Client: My target is 4a-hydroxytetrahydrobiopterin dehydratase from Dothideomycetes. What is the site like?

Consultant: It is a helical surface where hydrophobic side chains lie among charged and polar ones. All the structures and binding outcomes we discuss are computed predictions, not assay results.

Client: The target sequence is: MQPKIATGEDENKVKSELEELVSSGWQLDKNEVQVAKTYHLASYRNVKFLSLEIMSRSQLKNHHPVLTTTVSSVTVHWTTHNPPGLTEKDTLMAKYCDNVAEIIGTVDPEESKKCGSAQSQI

My starting minibinder, 66 residues long, is: NEESEEERERQELIQELINLIKKYMPGDLSEGQIKLLIRIFLDQNGFEDPDEALKEFEAFLKFFAQ

Backbone model:
């Protein structure tokens, strides 16, 4: 993994934090300048709940993600534009997302699908 | 003194916010989820008037619970 870490960052610290995030399901993009994760939720109410938590924290920290929602999922992308690259702001916000998603509760991708769970049918 | 009085007023507001959640979403959220929702609301709104805070939270819950 060769992340593009922004100028002025502690590269070893940010790289170590990124390794933790990858182990928890975050993925570097093809340009290695952002990290992304998709959370799967059991209900649209929880999609709204997670989205609200992320947006509210983003406003408080003045650091904003790209969010994409579906009826059953939230995808979050973190990167920094000035200076460009990955920063500790990105890794801290990604860790925050993991923490609140755990409190709200997530499901496996298979369970979030109508037909994907053996428990839901038979 | 002032810390104790301010904390008491904050705890009273928090309990009333909890009561509203239970009114609109009975048995629906875990204790951790309830605390998370209340924390975000208080951080975002910064209300000094508890009656206005409760009105706004109730309106939000009517939307959020659907």
């Amino acid at each position: 993994m060769q992340p593009k870490i922004a100028t002025g960052e502690d590269e070893n610290k940010v790289k170590s934090e990124l390794e933790e995030l990858v182990s928890s399901g975050w993925q570097l993009d093809k340009n290695e300048v952002q990290v992304a994760k998709t959370y799967h939720l059991a209900s649209y109410r929880n999609v709204k709940f997670l989205s609200l938590e992320i947006m509210s924290r983003s406003q408080l920290k003045n650091h904003h993600p790209v969010l994409t929602t579906t009826v059953s999922s939230v995808t979050v992308h973190w990167t920094t534009h000035n200076p460009p690259g990955l920063t500790e702001k990105d890794t801290l916000m990604a860790k925050y997302c993991d923490n609140v998603a755990e409190i709200i509760g997530t499901v496996d991708p298979e369970e979030s699908k109508k037909c994907g769970s053996a428990q839901s049918q038979i | 003194n002032e810390e104790s009085e301010e904390e008491r007023e904050r705890q009273e507001l928090i309990q009333e916010l909890i009561n509203l959640i239970k009114k609109y979403m009975p048995g629906d959220l875990s204790e951790g989820q309830i605390k998370l929702l209340i924390r975000i609301f208080l951080d975002q709104n910064g209300f000094e008037d508890p009656d206005e805070a409760l009105k706004e939270f109730e309106a939000f819950l009517k939307f959020f619970a659907q």

Each step changes the template, meaning the best design so far. Is binding lower or higher after changing binder Leu36 to Tyr?

Consultant: Lower, by prediction. Leu36, in helix 2, nestles among the target's Phe49, Glu53, Val100, Ile103 and Ile104. The variant has no reliable pose, but tyrosine may be too bulky for this mostly hydrophobic patch.

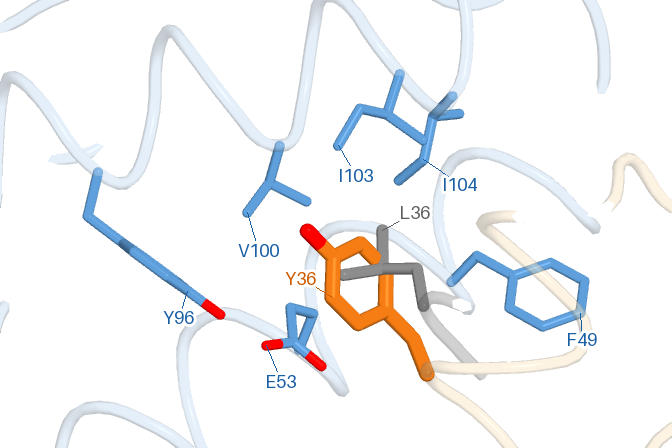
Binder Leu36 to Tyr near target Phe49, Glu53, Val100, Ile103 and Ile104, with the old side chain gray, the new one orange and target residues blue. Throughout, dashed lines are the polar contacts of just the one model drawn; a bond that most other predictions lack is treated as absent in the text.

Client: How does the Gln44 to Ser variant stack up against the template?

Consultant: Roughly level in predicted binding, so Gln44 stays. This helix 2 residue only grazes target Ser56 and Gln59, and serine makes no lasting contact, so little seems to be lost.

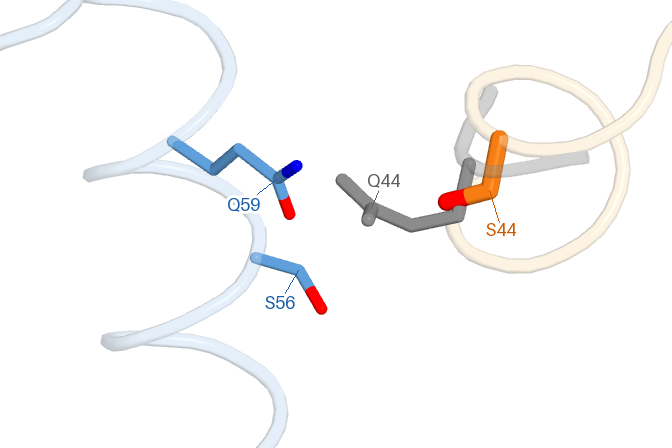
Binder Gln44 to Ser, with target Ser56 and Gln59.

Client: Is the Phe60 to Leu variant a stronger binder than the template?

Consultant: No, it is predicted to be weaker. Phe60, in helix 3, rests against target Leu52, and the variant cannot be placed with confidence. In this template, the smaller leucine may leave the packing incomplete.

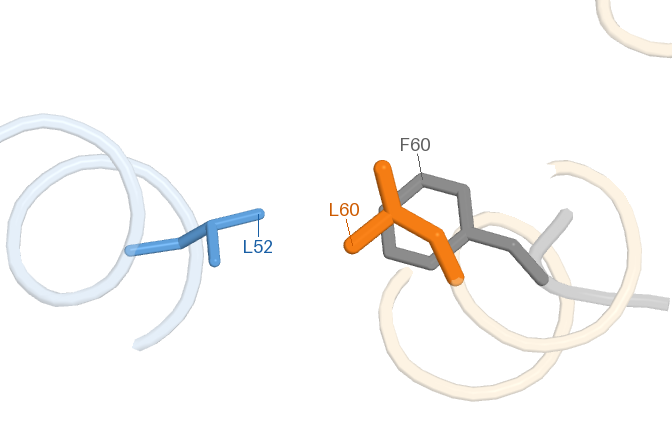
Binder Phe60 to Leu, with target Leu52.

Client: What would Leu37 to Phe do to target engagement?

Consultant: Probably weaken it, the predictions say. Leu37, in helix 2, lies against target Phe49. A ring could crowd that contact, though the variant's pose is too uncertain to tell.

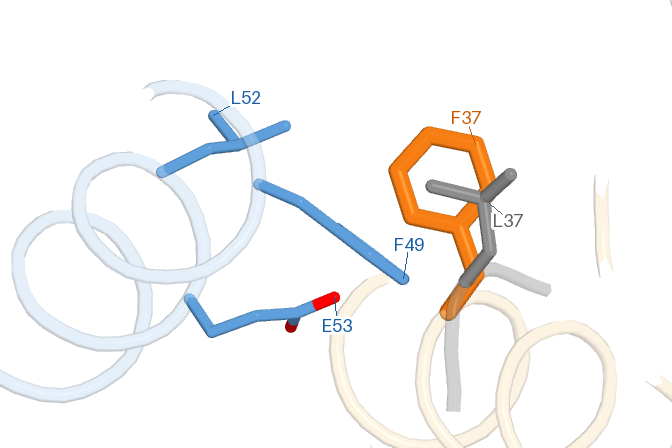
Binder Leu37 to Phe, with target Phe49, Leu52 and Glu53.

Client: Would the Leu36 to Gln variant be preferred over the template?

Consultant: No, the template is expected to bind better. No dependable pose emerges. Glutamine is near leucine in size but polar, which suggests that the patch around target Val100, Ile103 and Ile104 needs hydrophobic character as well as fit.

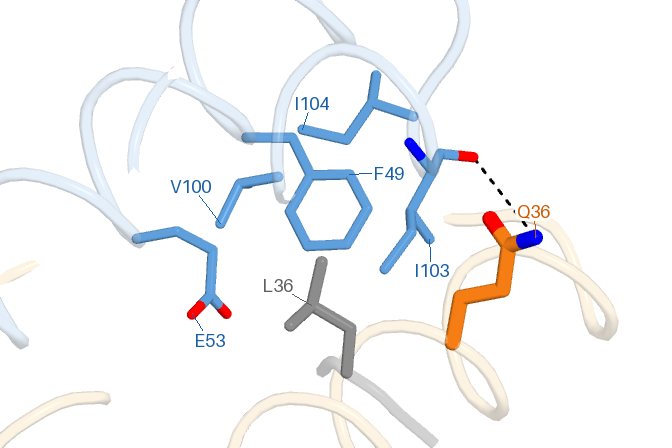
Binder Leu36 to Gln, with target Phe49, Glu53, Val100, Ile103 and Ile104.

Client: Following Met25 to Glu and Asp28 to Tyr together, how does the binder compare?

Consultant: It is modelled to bind worse. Both loop residues engage target Arg45 in the template, Met25 by packing and Asp28 through a salt bridge. The variant's placement is unclear, and either the lost nonpolar side chain or the lost charge pair could be responsible.

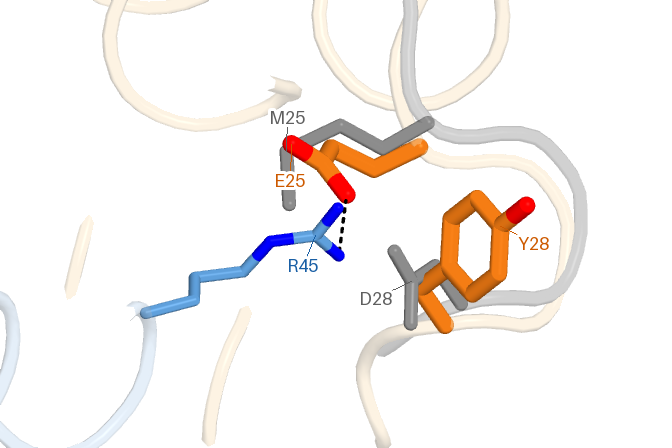
Binder Met25 to Glu and Asp28 to Tyr, with target Arg45.

Client: Is binding lower or higher after Phe64 to Tyr?

Consultant: Predicted binding is lower. Phe64, in helix 3, leans on target Arg45 and Phe49. Tyrosine adds only a hydroxyl, which may be costly to bury there, but there is no trustworthy pose to confirm that.

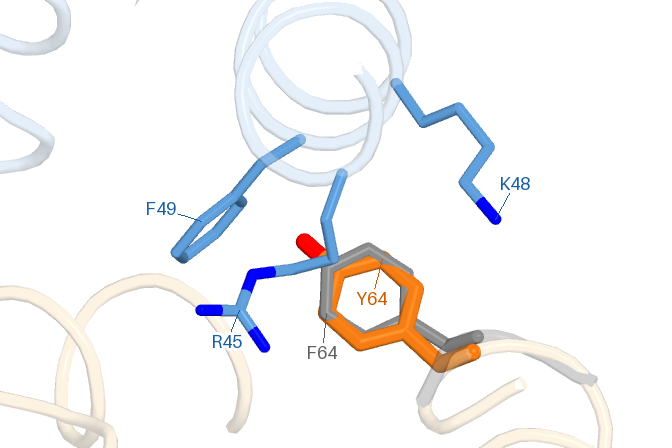
Binder Phe64 to Tyr, overlaid on the template's pose, with target Arg45, Lys48 and Phe49.

Client: How does Asp28 to Asn with Leu36 to Lys stack up?

Consultant: Behind the template in computed binding, so we still build on the starting design. Asparagine lacks the charge that pairs with target Arg45, while lysine brings a charge to leucine's largely hydrophobic patch. The pose is unresolved, and the two effects cannot be separated.

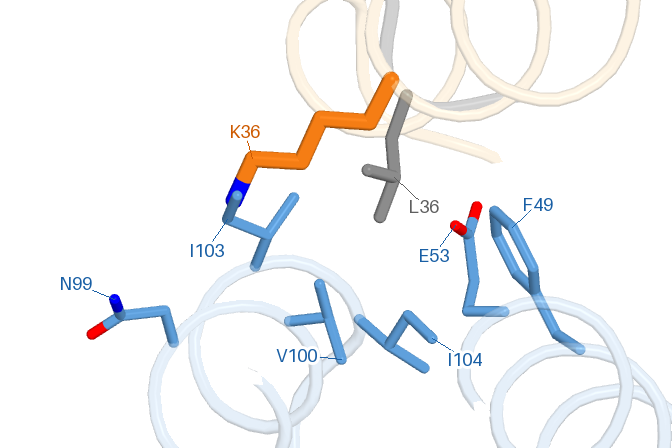
Binder Leu36 to Lys, overlaid on the template's pose, with target Phe49, Glu53, Val100, Ile103 and Ile104.

Client: Does Ala59 to Gly with Phe64 to Leu make a stronger binder?

Consultant: Yes, stronger by prediction, and this becomes the template. Both changes are in helix 3. Leu64 keeps the contacts with target Arg45 and Phe49 and adds Lys48 and Leu52, while binder Phe63 now meets Leu52 too. Position 59 has no stable contact before or after. Leucine may let the helix settle more snugly, but glycine could contribute indirectly, so the credit belongs to the pair.

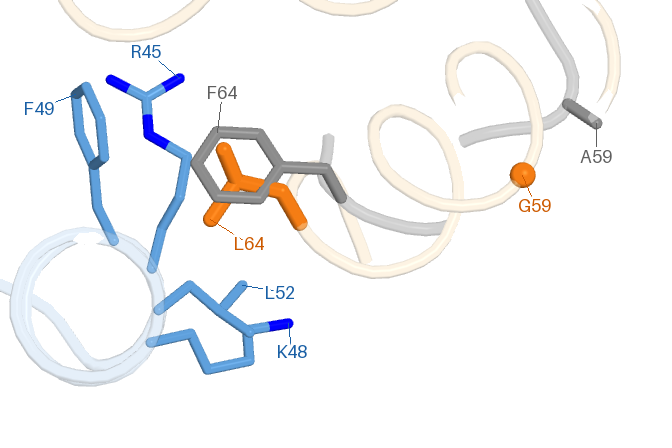
Binder Phe64 to Leu and Ala59 to Gly, with target Arg45, Lys48, Phe49 and Leu52.

Client: What do you expect Met25 to Phe to do to engagement?

Consultant: Stronger engagement is predicted, and Phe25 joins the template. Both side chains pack against target Arg45, so the contacts alone don't explain the gain. A flat ring may offer a better surface for arginine's flat, positively charged end.

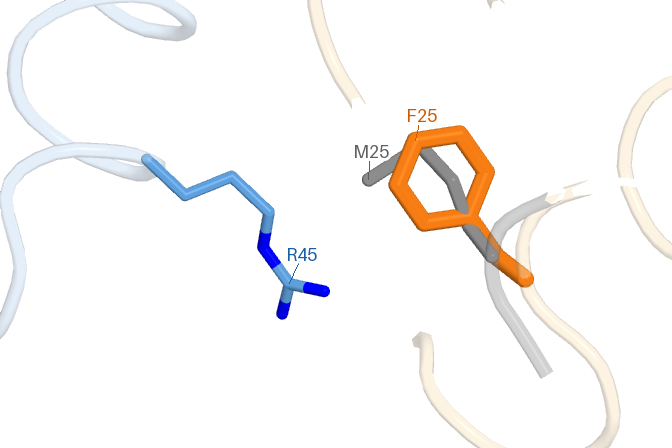
Binder Met25 to Phe, with target Arg45.

Client: Would the Glu6 to Gln variant be preferred?

Consultant: No, neither is expected to bind better, and Glu6 stays. At this helix 1 position neither residue holds a contact with the target, which probably explains why the charge matters so little.

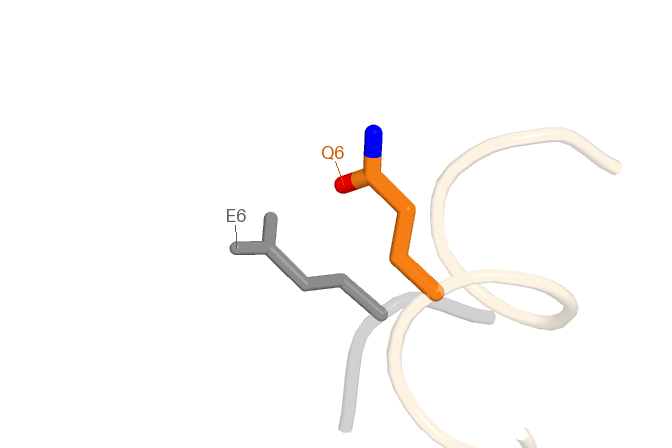
Binder Glu6 to Gln, with no target residue near enough to draw.

Client: Following Ile40 to Met, how does the binder compare with the template?

Consultant: It is modelled to bind better, so Met40 is carried forward. Ile40, in helix 2, touches target Glu53 and Ser56, and the longer, flexible methionine also reaches Leu52. A salt bridge between binder Asp43 and target Arg57 disappears, but the added packing seems to outweigh it.

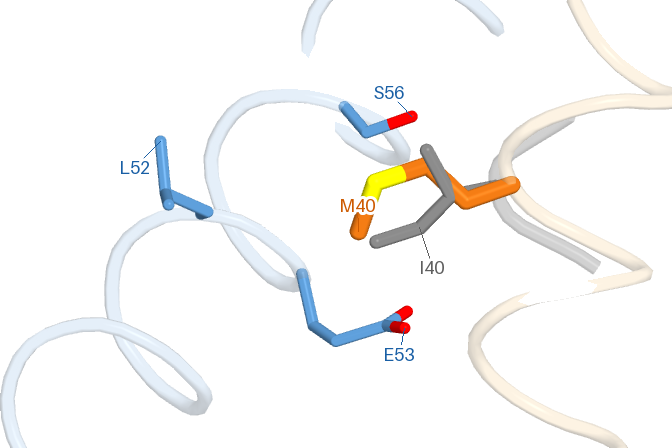
Binder Ile40 to Met, with target Leu52, Glu53 and Ser56.

Client: On this template, is binding lower or higher after Phe60 to Leu?

Consultant: Higher, by prediction, and Leu60 is kept. It only brushes target Leu52, where phenylalanine packed, but binder Gln44 now sits against target Ser56 and hydrogen-bonds to its backbone. The same change is unfavorable in the starting design. Perhaps, with binder Met40, Phe63 and Leu64 now covering Leu52, the ring is dispensable and its removal lets helix 2 move closer.

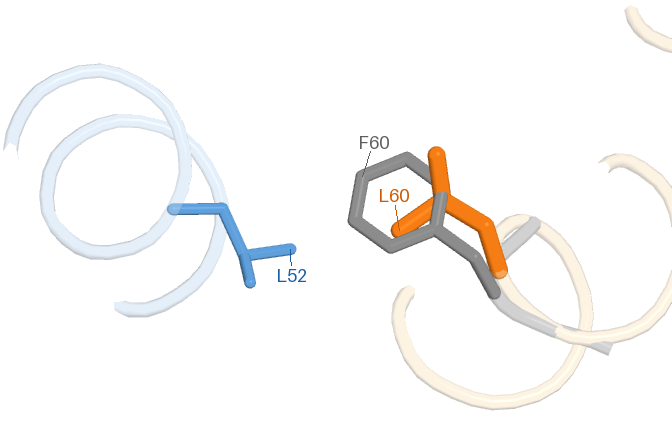
Binder Phe60 to Leu, with target Leu52.

Client: How does Gln44 to Asn stack up?

Consultant: Roughly level in computed binding, so the template stands. The shorter asparagine still touches target Ser56 but loses glutamine's hydrogen bonds to it. Those bonds therefore seem to add little, and may not explain the previous step's gain.

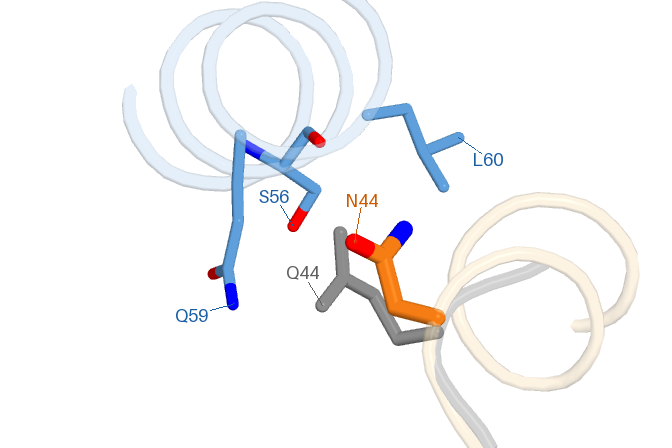
Binder Gln44 to Asn, with target Ser56, Gln59 and Leu60.

Client: Is the Phe25 to Glu variant a stronger binder?

Consultant: No, it is predicted to be far weaker. The ring that lies against target Arg45 is gone, and no convincing pose remains. Glutamate could pair with arginine in principle, but this position seems to need a packing surface, and binder Asp28 already supplies a negative charge.

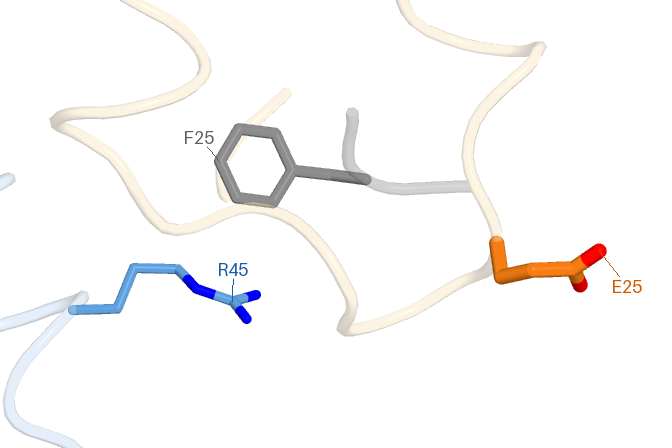
Binder Phe25 to Glu, overlaid on the template's pose, with target Arg45.

Client: What would Asn1 to Ser do to engagement?

Consultant: Probably nothing, according to the predictions, so Asn1 stays. It lies in the loop at the start of the binder, where neither residue has a lasting contact with the target.

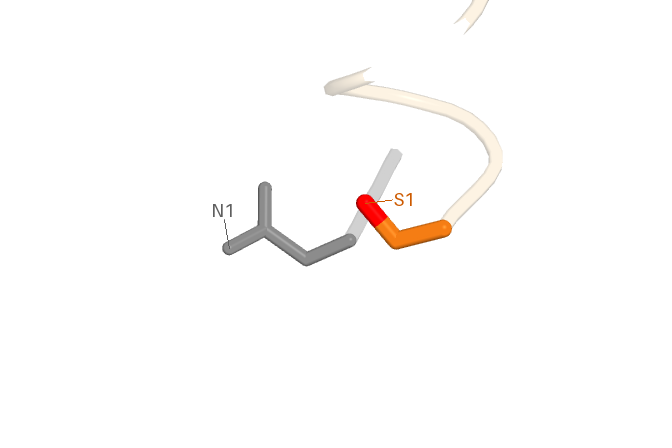
Binder Asn1 to Ser, with no target residue near enough to draw.

Client: Which design is best overall?

Consultant: The one carrying Met25 to Phe, Ile40 to Met, Ala59 to Gly, Phe60 to Leu and Phe64 to Leu. Its predicted binding is far better than the starting design's, and its interface is modelled with confidence.

Its sequence is: NEESEEERERQELIQELINLIKKYFPGDLSEGQIKLLIRMFLDQNGFEDPDEALKEFEGLLKFLAQ

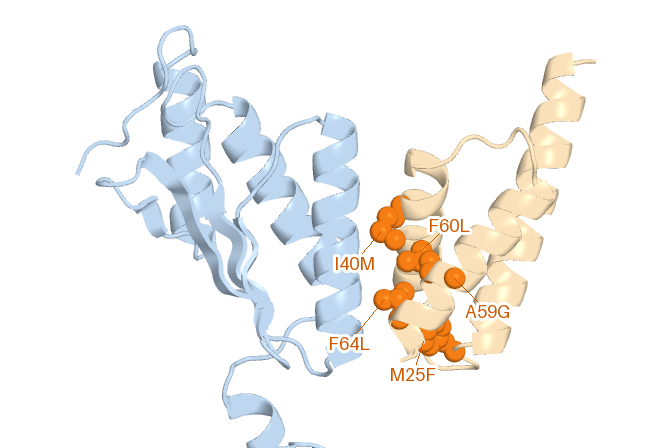
The final complex, with the target pale blue, the binder pale orange and side chains that differ from the start as orange spheres.

Client: So what does this target want from a binder?

Consultant: The predictions favor aliphatic side chains over its hydrophobic center. Binder Leu36 and Leu37 cover target Phe49, with Leu36 extending to Val100, Ile103 and Ile104. Binder Gln33, never varied, packs there too and hydrogen-bonds to the backbone of both isoleucines. Around target Leu52, the favored binder set is Met40, Phe63 and Leu64, the last tested only alongside Gly59. Leu60 is favored only in the later template, which has that packing.

At the edges, the predictions favor an aromatic ring at binder position 25 against target Arg45, with Asp28 supplying a salt bridge. The binder's C-terminal backbone hydrogen-bonds to target Lys48, while binder position 44, by target Ser56, tolerates the smaller polar residues tried.

In the binder, they argue against tyrosine or glutamine at 36, phenylalanine at 37, tyrosine at 64 and especially glutamate at 25. Lysine at 36 and replacing Asp28 also look unfavorable, though that evidence comes only from paired changes.